User: The target is an ArsR/SmtB family metalloregulatory transcription factor from Corynebacterium: MDSSPRLSTYVASSSDQINAQTPRIIAIDQPFDPSLDYVGVASLFGAFDSPLRLQILGLLAERDHFVFELVDALKCSQPLISQHLRVLKKSGLITSERRGRQIIYRLLQPEAMLIVEKTLRLFEKIAIEKRSV

The starting binder is a nanobody: QVQLQESGGGLVQAGGSLRLSCAASGQTFIIAAMGWFRQAPGKEREFVALIGRWVGTTYYADSVQGRFTISRDNAETTVYLQMNSLKPEDTAVYYCAAGNRLPGSRTDAEFYWGQGTQVTVSS

Predicted complex (target, then binder):
Amino acid sequence: MDSSPRLSTYVASSSDQINAQTPRIIAIDQPFDPSLDYVGVASLFGAFDSPLRLQILGLLAERDHFVFELVDALKCSQPLISQHLRVLKKSGLITSERRGRQIIYRLLQPEAMLIVEKTLRLFEKIAIEKRSV
Amino acid sequence: QVQLQESGGGLVQAGGSLRLSCAASGQTFIIAAMGWFRQAPGKEREFVALIGRWVGTTYYADSVQGRFTISRDNAETTVYLQMNSLKPEDTAVYYCAAGNRLPGSRTDAEFYWGQGTQVTVSS
């Protein structure tokens, strides 16, 4: 496993045991793992590939919303909002619950917002580099 | 875990201005709202202002509406409170707060708190 050279003394390496395992962290930078579902991962990125769905995710990250609140906030028709909510729900990022005669939506996966955050930072970095010509 | 670092408090005369800042670090993706509460001596901590992290919806207590402005820096998880037209009644310890959601009628928000910064407004 990973180890560093030792300075003029020893490596006590011998060895050590923790359940054979690792990895340690292993920084095992593996080549492509054949069990990875790249089709599924690409489909999940598709849920983010819409300005309107990004805005819906932001609203839901801040609090749950009824559909009429999303319609009011986004100034879009209810059928359009509902279509995008269906895409986000099918992707597993959001869920809904009936509350009386209305439906309220909630973010299920807060880590979606980490993806949005990192993508925004990458977008801004790329934009800055384009200006430095 | 989330850590909050406040700055910008101090002493100012009535009618003056101050700007508070608060930077969050740690697992910041869980933060959906940031803002400020305050506590005057002998009183309970009260809401001042909140801003949603992702959309930027702002909320203000009635007592500061029109005088205070909350804002955020999109590149960092940092919020600012611009306090104008300060009054002696604004004297308090101001606490930065970071929450997992905005408060709502059917939703409980949980907050992390900063250590507070003193604002003193003299007449």

How does it sit?

Model: Numbering each chain sequentially, the binder's Phe29 in CDR1 rests against a target helix. In CDR2, Trp54 and Val55 supply packing, and Arg53 pairs with target Glu117. CDR2 and CDR3 both hydrogen-bond to target Glu62. All structures and outcomes here are computed predictions, with no binding measurements behind them.

User: Binder Ala32, in CDR1, only grazes target Ala61 and Glu62. Does p.Ala32Met weaken binding?

Model: Yes, it is predicted to. The mutant has no reliable pose, perhaps because methionine needs more room.

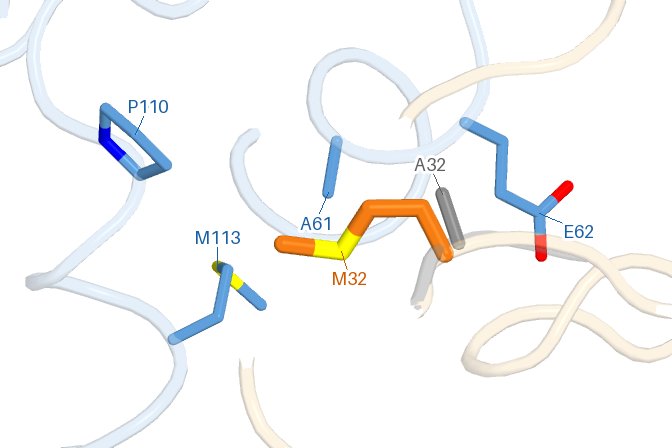
The p.Ala32Met change beside target Ala61, Glu62, Pro110 and Met113, with the old side chain gray, the new one orange and target residues blue. Each close-up shows one of several predicted models, with close polar atoms joined by dashes; the description keeps to bonds found in a majority of the models.

User: Is the smaller p.Ala32Val an improvement or a regression?

Model: A large predicted regression, again without a clear placement. Valine branches next to the backbone, which may be especially awkward here.

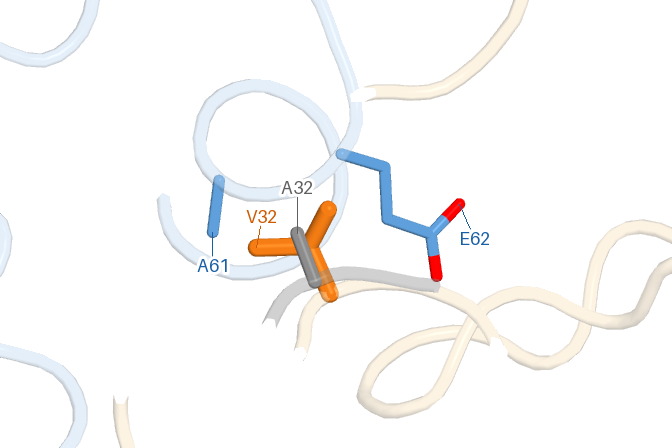
The p.Ala32Val change beside target Ala61 and Glu62.

User: Binder Phe29 lies against target Pro110, Glu111 and Leu114. Does p.Phe29Val reduce affinity?

Model: Yes, predicted affinity decreases, and the pose becomes uncertain. Valine is hydrophobic but probably too short to cover this patch.

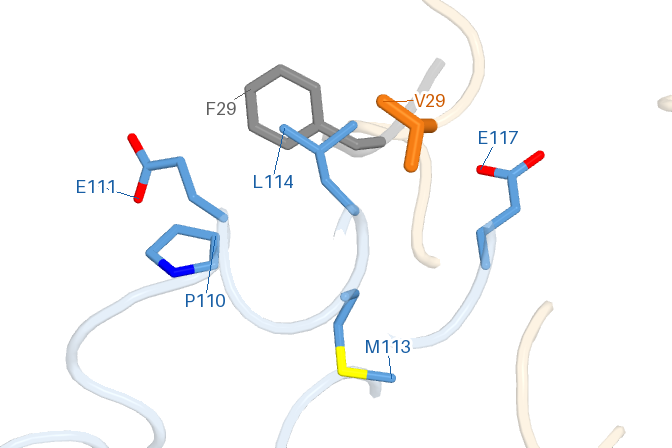
The p.Phe29Val change near target Pro110, Glu111 and Leu114.

User: Binder Arg53 has a salt bridge to target Glu117 and a backbone hydrogen bond to Glu62. Does p.Arg53Tyr weaken binding?

Model: Yes, modelled binding is weaker. No convincing complex emerges, plausibly because neutral tyrosine cannot replace the charge pair.

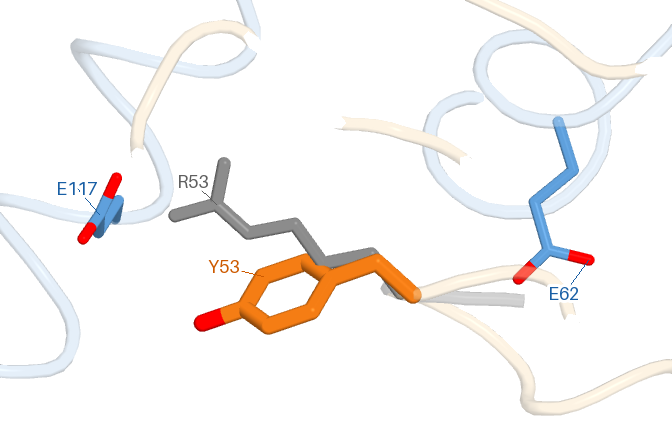
The p.Arg53Tyr change with target Glu62 and Glu117.

User: Back at the binder ring covering target Pro110, Glu111 and Leu114, is p.Phe29Asn an improvement or a regression?

Model: A large computed regression, with no settled pose. A small polar amide seems poorly suited to this largely nonpolar patch.

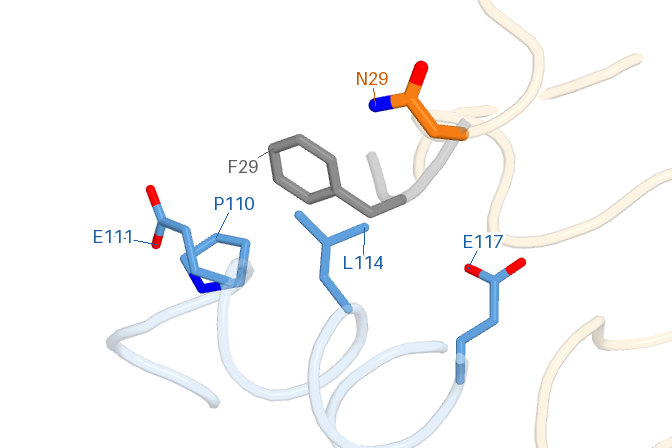
The p.Phe29Asn change near target Pro110, Glu111 and Leu114.

User: Binder Thr57, in CDR2, just brushes target Glu62. Does p.Thr57Gly reduce affinity?

Model: No, predicted affinity rises greatly, and this becomes the working design. Gly57 makes no lasting target contact itself. Elsewhere, binder Phe29 gains packing against target Met113, Ala32 against Glu62, and Trp54 against Val116, while binder Val55 loses its packing against Glu62. Glycine's backbone freedom may let the loops settle more snugly.

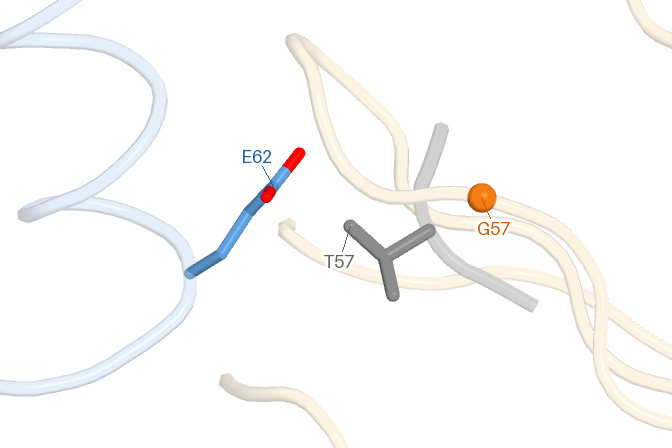
The p.Thr57Gly change beside target Glu62.

User: Binder Phe29 now covers target Pro110, Glu111, Met113 and Leu114. Does p.Phe29Tyr weaken binding?

Model: No, predicted binding looks about the same, so phenylalanine stays. Tyrosine trades the Met113 contact for a backbone hydrogen bond to target Glu117, and binder Ser105 stops packing against target Arg63. Keeping the ring probably preserves most of the fit.

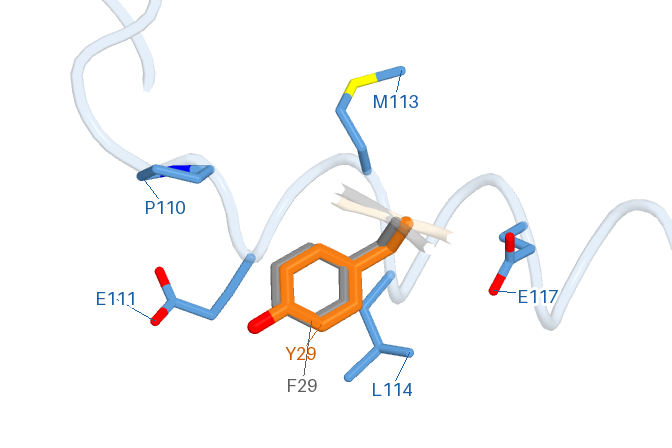
The p.Phe29Tyr change with target Pro110, Glu111, Met113, Leu114 and Glu117.

User: Binder Ala32 now rests on target Glu62. Is p.Ala32Val an improvement or a regression over this working design?

Model: A large predicted regression. The mutant cannot be placed reliably, suggesting that Gly57 opens no room for valine.

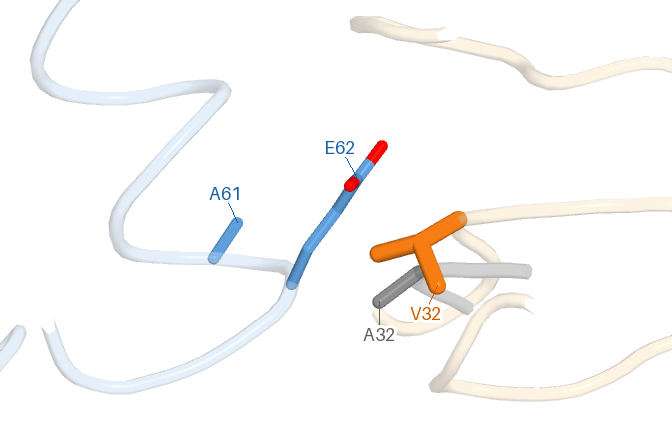
The p.Ala32Val change next to target Ala61 and Glu62.

User: Binder Gly52, in CDR2, scarcely reaches target Glu62. Does p.Gly52Arg reduce affinity?

Model: No, computed affinity increases, and Arg52 joins Gly57 in the working design. It forms a salt bridge with Glu62. Binder Arg53 and Trp54 lose their backbone hydrogen bonds to that glutamate, and Trp54 its packing there, but the new charge pair apparently outweighs these losses.

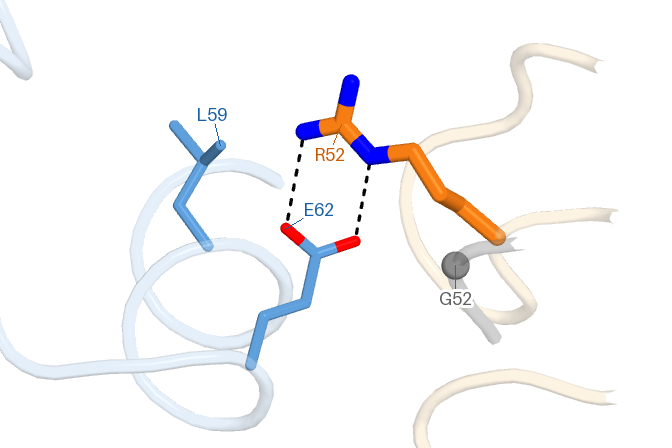
The p.Gly52Arg change with target Leu59 and Glu62.

User: Binder Phe29 keeps its patch and now has a backbone hydrogen bond to target Glu117. Does p.Phe29Val weaken binding here?

Model: Yes, predicted binding is much weaker, with no dependable pose. The gains in CDR2 do not seem to make the ring dispensable.

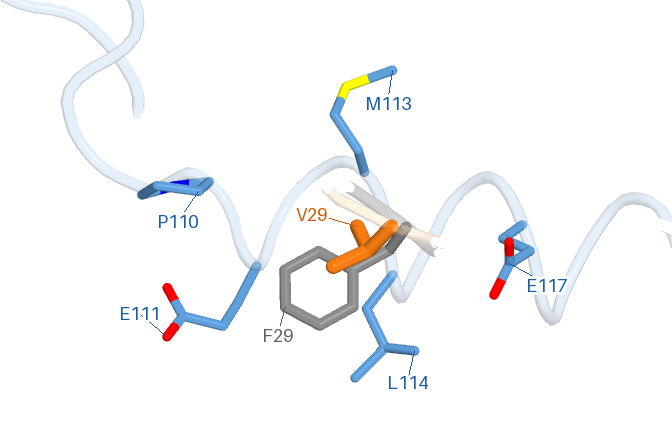
The p.Phe29Val mutant laid onto the working design's pose, near target Pro110, Met113, Leu114 and Glu117.

User: Binder Gly57 has no persistent target contact. Is p.Gly57Arg an improvement or a regression?

Model: A predicted regression. Arginine finds no stable partner either, and binder Val55 loses its packing against target Leu59. Since glycine also beats threonine, loop shape may be what matters here.

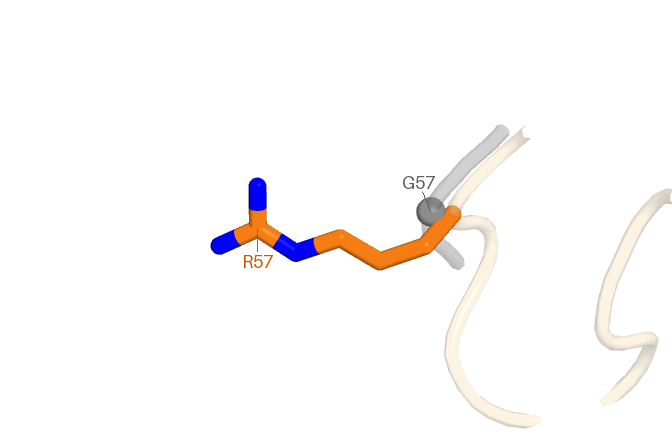
The p.Gly57Arg change, with no target residue close enough to draw.

User: With Arg52 present and binder Phe29 still on its helical patch, does p.Phe29Tyr reduce affinity?

Model: No, modelled affinity seems steady, and phenylalanine stays. Tyrosine keeps the same packing and the backbone hydrogen bond to target Glu117, so its hydroxyl appears to add little.

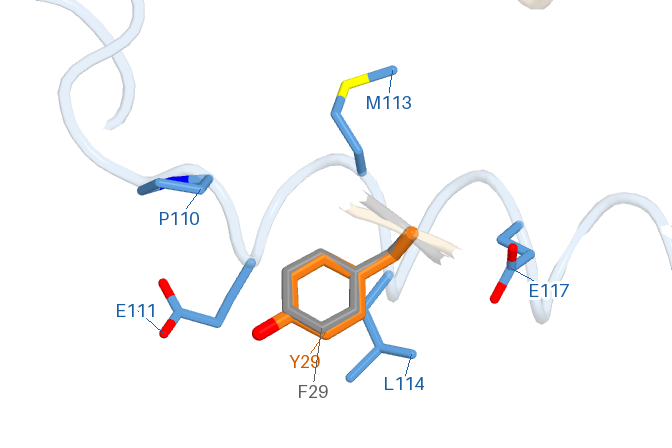
The p.Phe29Tyr change beside target Pro110, Glu111, Met113, Leu114 and Glu117.

User: Binder Arg52 pairs with target Glu62. Does p.Arg52Glu weaken binding?

Model: Yes, it is predicted to weaken it sharply, leaving the pose unresolved. Reversing the charge likely turns attraction into repulsion.

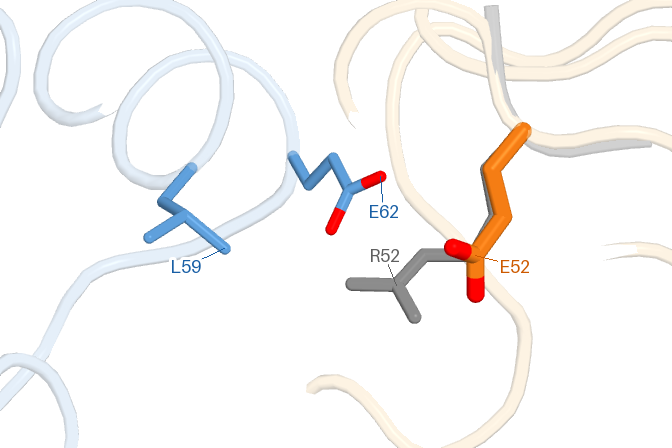
The p.Arg52Glu mutant laid onto the working design's pose, beside target Leu59 and Glu62.

User: Binder Arg101, in CDR3, lies along target Glu62 and Arg63 and forms a salt bridge with Asp64. Is p.Arg101Pro an improvement or a regression?

Model: A large predicted regression, with no trustworthy placement. Proline removes the charge and constrains the backbone, and either effect could be responsible.

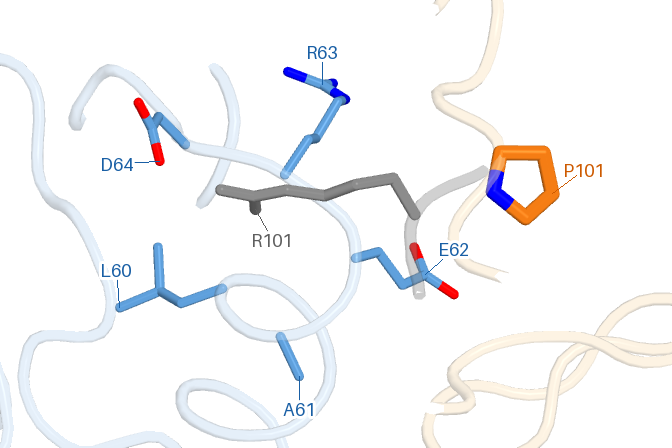
The p.Arg101Pro mutant laid onto the working design's pose, near target Glu62, Arg63 and Asp64.

User: Binder Ala32 still sits against target Glu62. Does p.Ala32Tyr reduce affinity?

Model: Yes, predicted affinity falls steeply. Tyrosine also rests on Glu62, but binder Leu102 in CDR3 loses its backbone-to-backbone hydrogen bond with that residue. The bulky ring may push CDR3 aside.

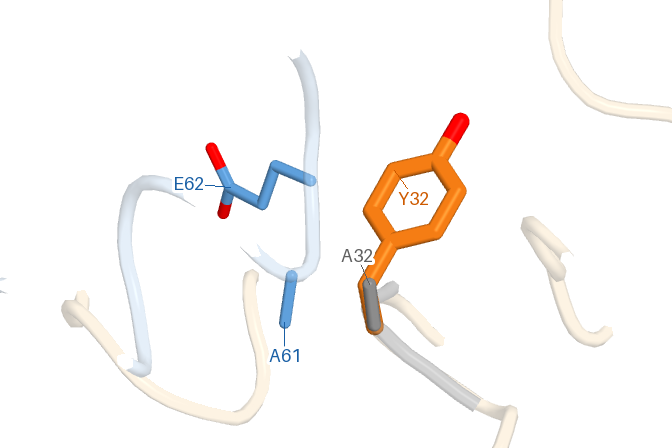
The p.Ala32Tyr change beside target Ala61 and Glu62.

User: Which design comes out best overall?

Model: The one carrying p.Thr57Gly and p.Gly52Arg: QVQLQESGGGLVQAGGSLRLSCAASGQTFIIAAMGWFRQAPGKEREFVALIRRWVGGTYYADSVQGRFTISRDNAETTVYLQMNSLKPEDTAVYYCAAGNRLPGSRTDAEFYWGQGTQVTVSS

It is predicted to bind far better than the start, with moderate confidence in the modelled interface.

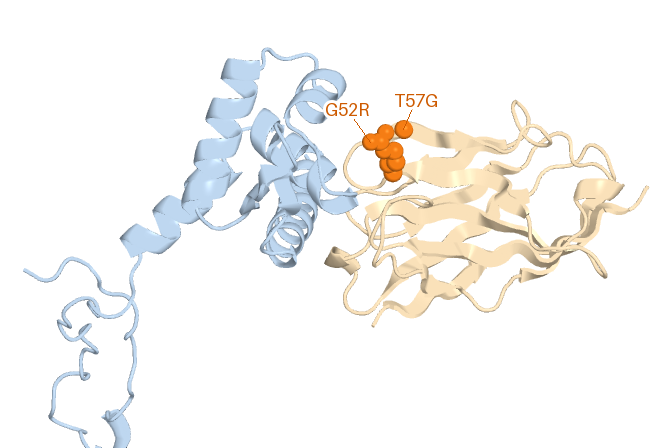
The whole final complex, with the target pale blue, the binder pale orange and side chains that differ from the start as orange spheres.

User: What does this target want from a binder?

Model: The predictions favor positive side chains facing its acidic residues: binder Arg52 at target Glu62, Arg53 at Glu117 and Arg101 at Asp64. They also favor an aromatic ring at binder position 29, either phenylalanine or tyrosine, over target Pro110 and Leu114. Of the residues tried, small ones do best at binder positions 32 and 57, alanine and glycine respectively.

Binder Trp54 and Val55 add hydrophobic packing, Leu102 holds target Glu62 through its backbone, and framework residues Ala75 and Thr77 hydrogen-bond to target Arg121, though no mutant tests these positions.

On the binder, the predictions argue against enlarging Ala32, removing the ring at 29, adding a side chain at 57, or giving up the positive charges at 52, 53 and 101.